Engineer: The target is the C-terminal domain-containing protein of a bacterial AMP-binding enzyme, possibly just one domain of it, and the binder is an 82-residue minibinder.

The target sequence: MIISGGENIHPVEIEDVLARHAGVKDVAVIGEPDEKWGERVVAFVVPASALTADALDQHCRASGDLANFKRPRRFVFVAAIPKTASGKILRRLLRHGQYTEVRP

The starting design: SEAELQRKFIEAFATLLVKDPENLLEKAKELIEEYEKYVKRNPGPSLEKLKNAVKNGKVTAAEDAADSFGDELEKLIKELNQ

Modelled complex:
Amino acid sequence: MIISGGENIHPVEIEDVLARHAGVKDVAVIGEPDEKWGERVVAFVVPASALTADALDQHCRASGDLANFKRPRRFVFVAAIPKTASGKILRRLLRHGQYTEVRP
Amino acid sequence: SEAELQRKFIEAFATLLVKDPENLLEKAKELIEEYEKYVKRNPGPSLEKLKNAVKNGKVTAAEDAADSFGDELEKLIKELNQ
Repeated sequence: MIISGGENIHPVEIEDVLARHAGVKDVAVIGEPDEKWGERVVAFVVPASALTADALDQHCRASGDLANFKRPRRFVFVAAIPKTASGKILRRLLRHGQYTEVRP
Repeated sequence: SEAELQRKFIEAFATLLVKDPENLLEKAKELIEEYEKYVKRNPGPSLEKLKNAVKNGKVTAAEDAADSFGDELEKLIKELNQ
């Protein structure tokens, strides 16, 4: 759970919206520290095709399913999302930079 | 330093969870024994949960506890650096 500006944000809600985009092969959402808000939303995206942060931002805005404070403030395009054998997303590894960034 | 030692255990468990999941229970047992040998403080409840999951052969519970243990060690490191 992410807490931003005193609001509770569940990563899965945002991940579900992002996963609907055809250019998104895989996605994980975390909170990163922010002096103003406590945490802010960051999305890590494995691209399936050519994809931009602006396209994903517009997708989130157009969905109508996410309040403004839940929309990602930053998108990071990565080669893979770190997971356990059972498929659990290891969000701490994303916070610690354990990923390979890619150009989408 | 103790903070660096704790960080090395965070990385060891993370590597185990991602790169060597077929040996999770055996290698987690070894890491727990090493941790308790060199670290005398209790970072939180996840260490006992992990030990129980390993003892009982509960792979998914061990994954969850090891991940939570990493979070507790990260918090401890921040407290040690204050």

How does the binder sit?

Analyst: It lays helices 1 and 4 against a target loop and the helix that follows. On helix 1, Ala14 rests on target Leu93, and Leu17 on target Thr84 and Leu90. Just beyond, binder Pro21 meets target Ala85.

Helix 4 presents an acidic face. Its Glu63 hydrogen-bonds to target Thr84 and Ser86, while Asp64, Asp67, Asp71 and Glu74 form salt bridges along the target's Lys88, Arg92 and Arg95. All structures and outcomes here are computed, not measured by experiment.

Engineer: Take the best design so far as the parent sequence for each comparison. Tighter or looser binding after Val18Ile?

Analyst: Looser, by prediction. Val18, on binder helix 1, only grazes target Lys83, Leu90 and Leu93. Isoleucine adds a carbon and keeps the branch near the backbone, yet the design has no reliable placement on the target. The contacts don't explain why.

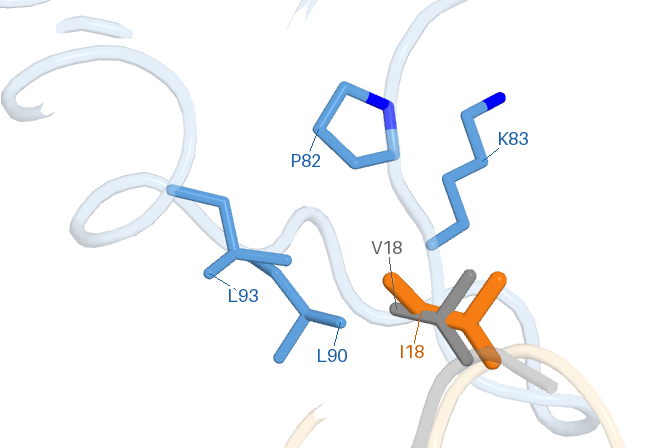
Val18Ile, with the old side chain in gray, the new one in orange, and target Pro82, Lys83, Leu90 and Leu93 in blue. Only one of the repeated predictions is pictured each time, with dashes for its possible hydrogen bonds; the text counts only contacts that most of the models share.

Engineer: Is Glu63Leu/Asp64Glu/Gly70Glu a help, a hindrance, or neither?

Analyst: A predicted hindrance, with no dependable bound structure. All of these lie on helix 4. Leucine cannot make Glu63's hydrogen bonds to target Thr84 and Ser86, glutamate lengthens the side chain paired with target Lys88, and position 70 gains bulk and charge beside target Arg92. Their effects can't be separated here.

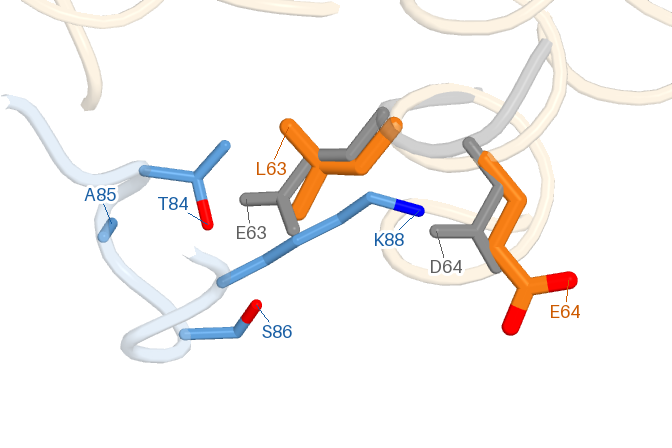
Glu63Leu/Asp64Glu, laid onto the parent's pose, with target Thr84, Ala85, Ser86 and Lys88.

Engineer: How does Val18Trp affect the thermodynamic favourability of binding?

Analyst: It is predicted to go up, and Trp18 joins the parent sequence. Where valine hardly reached the target, tryptophan lies against its Pro82, Leu90 and Leu93, although binder Asp67 loses contact with that Leu90. The broad, flat ring probably covers this nonpolar patch in a way that neither valine nor isoleucine can.

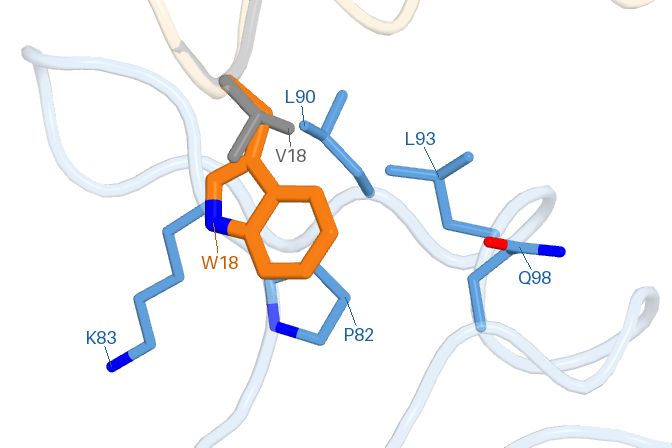
Val18Trp with target Pro82, Lys83, Leu90, Leu93 and Gln98.

Engineer: Verdict on Glu74Thr?

Analyst: Strongly detrimental in the prediction. Glu74, on helix 4, leans on target Arg92, forms a salt bridge with target Arg95 and hydrogen-bonds to target His96. With threonine, no convincing complex emerges. A short, uncharged side chain presumably serves this basic patch poorly, and its branching is also less suited to a helix.

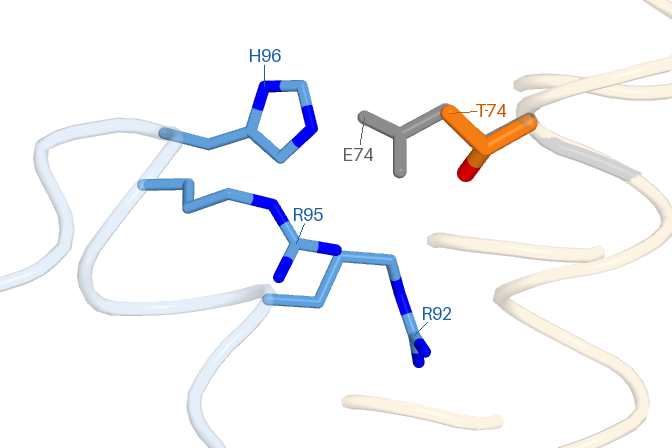
Glu74Thr, laid onto the parent's pose, with target Arg92, Arg95 and His96.

Engineer: True or false: Gly70Glu would boost affinity for the target.

Analyst: False; predicted affinity falls sharply. Binder Gly70 just brushes target Arg92, so a glutamate might seem well placed for a salt bridge, but the binder's position becomes uncertain. One possibility is that glycine leaves room that the arginine needs.

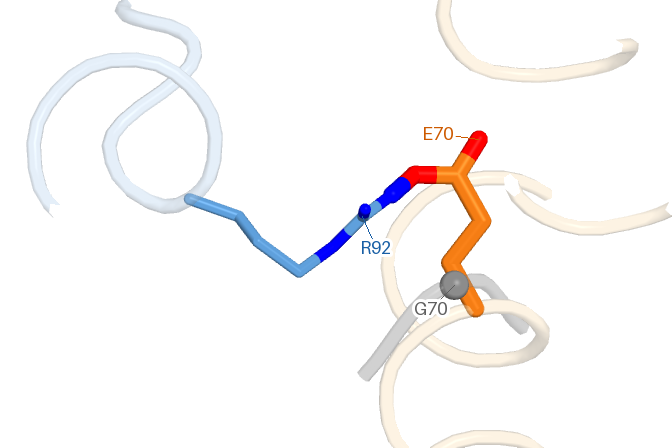
Gly70Glu beside target Arg92.

Engineer: Tighter or looser after Ala14His?

Analyst: Neither, really, as modelled, so the parent sequence keeps alanine. Histidine retains the contact with target Leu93 and both touches and hydrogen-bonds to target Arg92, while binder Trp18 picks up target Gln98. The cost of burying a larger polar group may cancel those gains.

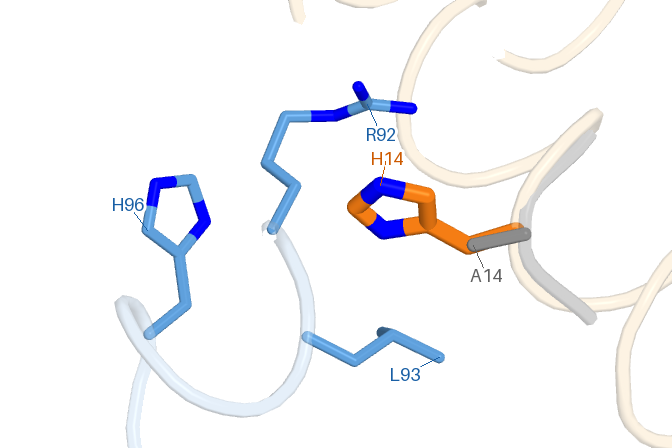
Ala14His with target Arg92, Leu93 and His96.

Engineer: Does Gly70Leu help binding, hinder it, or neither?

Analyst: It is predicted to hinder it badly. Glycine's glancing contact with target Arg92 gives way to a complex too uncertain to read. Since an acidic and a nonpolar side chain each fail here, the likelier problem is size, with little space between helix 4 and the target.

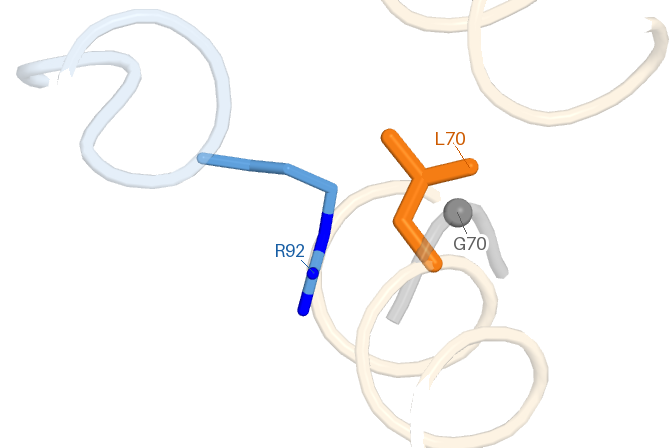
Gly70Leu beside target Arg92.

Engineer: What happens to the favourability of binding with Ala14Ser?

Analyst: It goes up in the computation, and Ser14 is carried forward. Serine stays against target Leu93 and adds a hydrogen bond to target Arg92, and binder Asp67 regains target Leu90. Histidine also bonds to that arginine without a net benefit, so the advantage may lie in supplying the bond from a compact side chain.

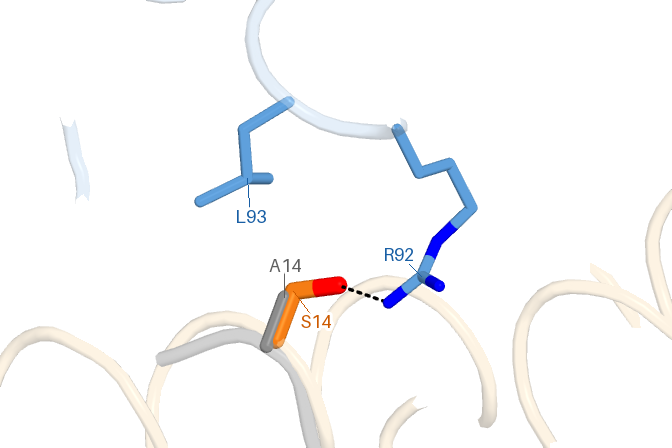
Ala14Ser with target Arg92 and Leu93.

Engineer: Your verdict on Ser14Ala/Trp18Val/Glu74Asp?

Analyst: Very detrimental, by prediction, with no trustworthy docking. The design undoes both helix 1 gains, giving up serine's bond to target Arg92 and tryptophan's cover of target Pro82, Leu90 and Leu93. It also shortens the acid facing target Arg95 and His96. The reversions could account for the drop, so this says little about aspartate itself.

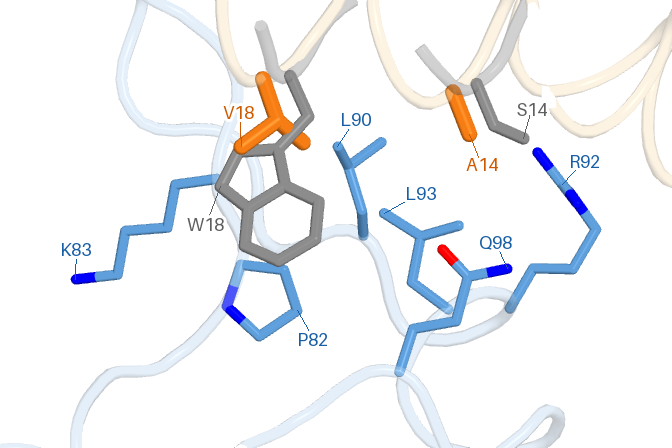
Trp18Val and Ser14Ala with target Pro82, Lys83, Leu90, Arg92, Leu93 and Gln98.

Engineer: True or false: Ile10Tyr/Thr60Leu/Glu63Phe would raise affinity.

Analyst: False; expected affinity goes far down, and the bound arrangement is unresolved. In the parent sequence, Ile10 on helix 1 skims target Arg92, and Thr60 on helix 4 has no consistent partner. Glu63 hydrogen-bonds to target Thr84 and Ser86, including the serine's backbone, which phenylalanine cannot do. That loss may contribute, but the other replacements may too.

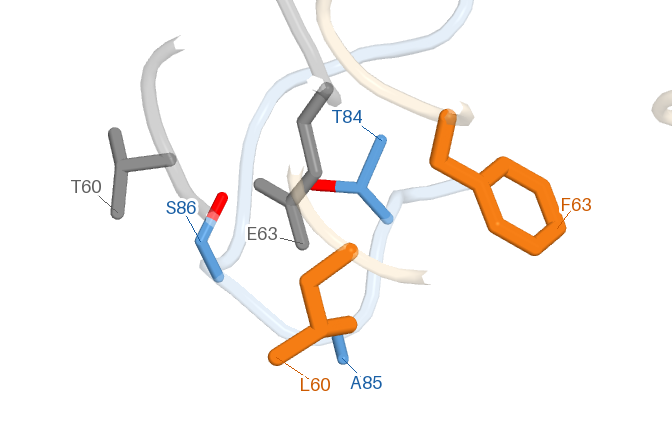
Glu63Phe and Thr60Leu with target Thr84, Ala85 and Ser86.

Engineer: Tighter or looser with Trp18Glu/Gly70Leu?

Analyst: Much looser, as predicted for the pair, with no settled binding mode. A charge replaces the ring lying on target Pro82, Leu90 and Leu93, which is probably a poor match for those nonpolar residues. But Gly70Leu, next to target Arg92, is very damaging alone, so the glutamate's share is unknown.

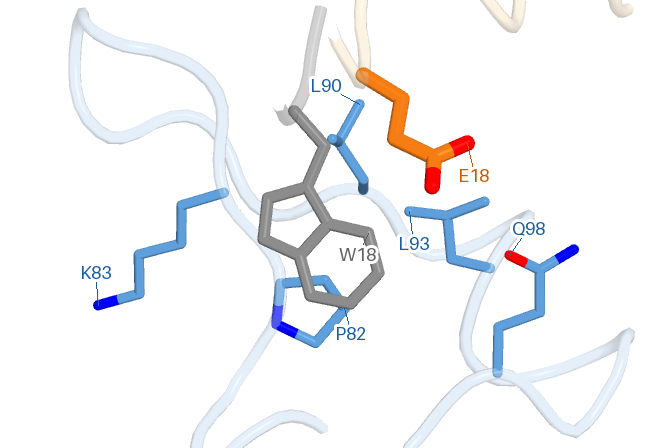
Trp18Glu with target Pro82, Lys83, Leu90, Leu93 and Gln98.

Engineer: A help, a hindrance, or neither: Glu63His/Glu74Asp?

Analyst: A help, according to the prediction, and both enter the parent sequence. Asp74 keeps glutamate's contacts with target Arg92, Arg95 and His96. On helix 1, Arg7 and Ile10 now reach target His96 as well, Arg7 with a hydrogen bond.

There are losses too. His63 has no lasting hold on the target loop, binder Asp64 loses its salt bridge to target Lys88, and binder Trp18 and Asp67 leave target Leu90. The shorter acid may let the binder settle toward target His96, but neither replacement can be credited alone.

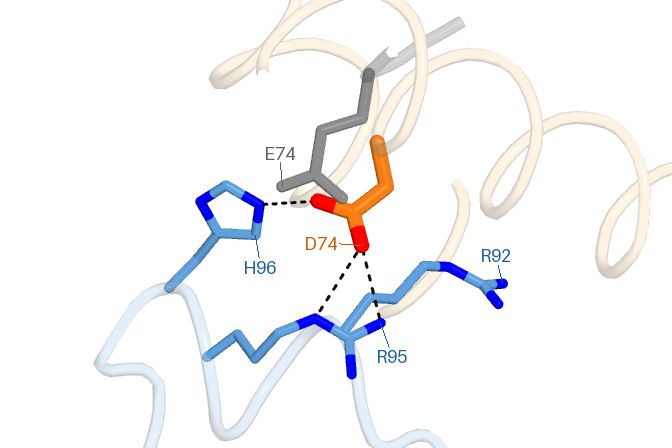
Glu74Asp with target Arg92, Arg95 and His96.

Engineer: How is the favourability of binding affected by Gln6Tyr/Ile10Trp/His63Glu?

Analyst: It is computed to rise, and this design becomes the parent sequence. Ile10 touches target Arg92 and His96; the wider tryptophan keeps both and adds target Leu93. Glu63 restores the hydrogen bonds to target Thr84 and Ser86. Position 6, on helix 1, makes no regular contact before or after.

Elsewhere, binder Leu17, Asp64 and Asp67 recover target Thr84, Lys88 and Leu90 respectively, while binder Arg7 and Glu11 let go of target His96 and Gln98. The larger ring and the restored loop bonds are both plausible contributors, though neither is isolated.

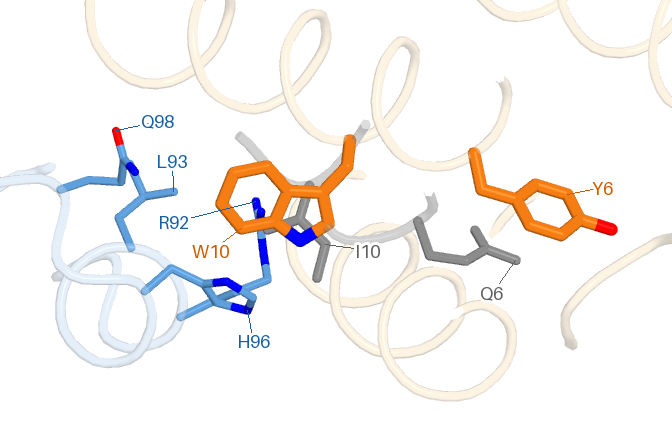
Ile10Trp and Gln6Tyr with target Arg92, Leu93, His96 and Gln98.

Engineer: Verdict on Trp10Lys/Glu63Leu?

Analyst: Predicted to be highly detrimental, leaving no credible fit. Lysine removes the ring spanning target Arg92, Leu93 and His96 and brings positive charge to an already basic surface. Leucine forfeits the bonds to target Thr84 and Ser86. Either or both could be responsible.

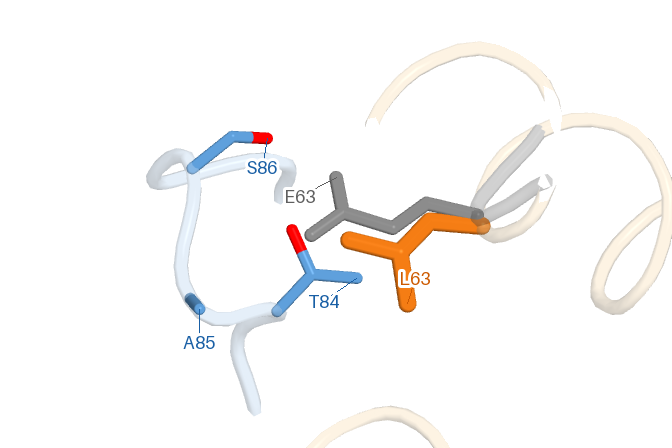
Glu63Leu, laid onto the parent's pose, with target Thr84, Ala85 and Ser86.

Engineer: True or false: Asp74Val would increase affinity.

Analyst: False; modelled affinity drops steeply. In this parent sequence, Asp74 sits against target His96 and hydrogen-bonds to it. Valine's side chain cannot make that bond, and the binder can no longer be placed with assurance. Like threonine, valine is uncharged and branched near the backbone, so the lost acid, the awkward shape or both may matter.

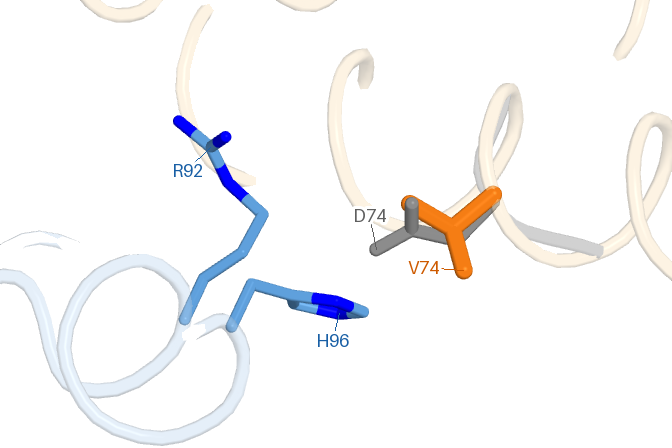
Asp74Val with target Arg92 and His96.

Engineer: Tighter or looser after Pro21Tyr/Gly70Glu?

Analyst: Far looser in the prediction, with no clear bound geometry. Tyrosine replaces the rigid loop proline resting on target Ala85, and glutamate again fills the space near target Arg92. Gly70Glu alone is very harmful in an earlier parent sequence, so this doesn't establish whether binder Pro21 is needed.

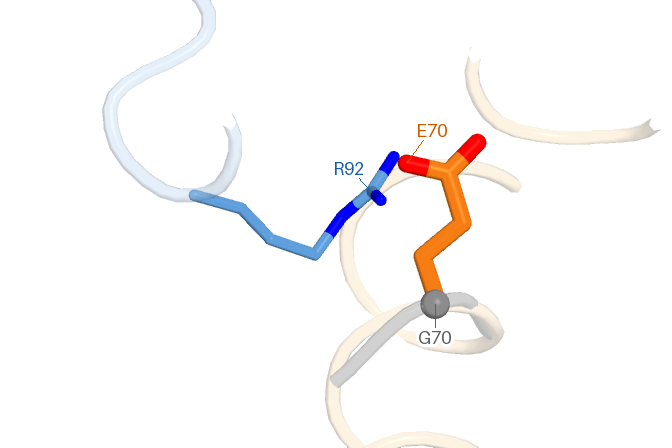
Gly70Glu, laid onto the parent's pose, beside target Arg92.

Engineer: Which design comes out best overall?

Analyst: The one carrying Gln6Tyr/Ile10Trp/Ala14Ser/Val18Trp/Glu74Asp, with position 63 back at its original glutamate. It is predicted to bind far better than the starting design, and its interface is modelled with confidence.

Its sequence: SEAELYRKFWEAFSTLLWKDPENLLEKAKELIEEYEKYVKRNPGPSLEKLKNAVKNGKVTAAEDAADSFGDELDKLIKELNQ

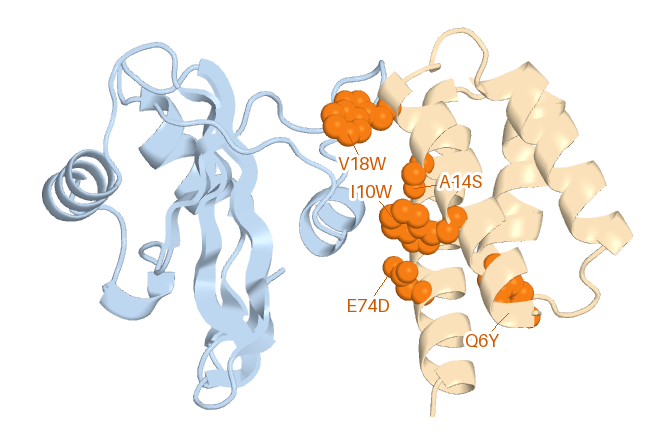
The whole final complex, with the target in pale blue, the binder in pale orange and the side chains that differ from the start as orange spheres.

Engineer: So what does this target want from a binder?

Analyst: On helix 1, the predictions favor broad aromatic rings flanking a small polar residue. Trp18 covers target Pro82 and Leu93, and Ser14 hydrogen-bonds to target Arg92; each helps as a single replacement. Trp10 spans target Arg92, Leu93 and His96, though its support comes from a combined change. Binder Leu17 and Pro21 extend the nonpolar contact along the target loop.

On helix 4, they favor acids facing the basic and polar surface: Asp64 and Asp67 for target Lys88, Asp67 also for target Arg92, Asp71 for target Arg95, and aspartate or glutamate at 74 for target His96. Glu63 suits target Thr84 and Ser86, although a design with histidine there improves without those bonds.

The predictions argue against isoleucine at binder position 18, threonine or valine at 74 and, less certainly, nonpolar residues at 63. They also favor keeping glycine at 70, since every design with a larger residue there fares worse.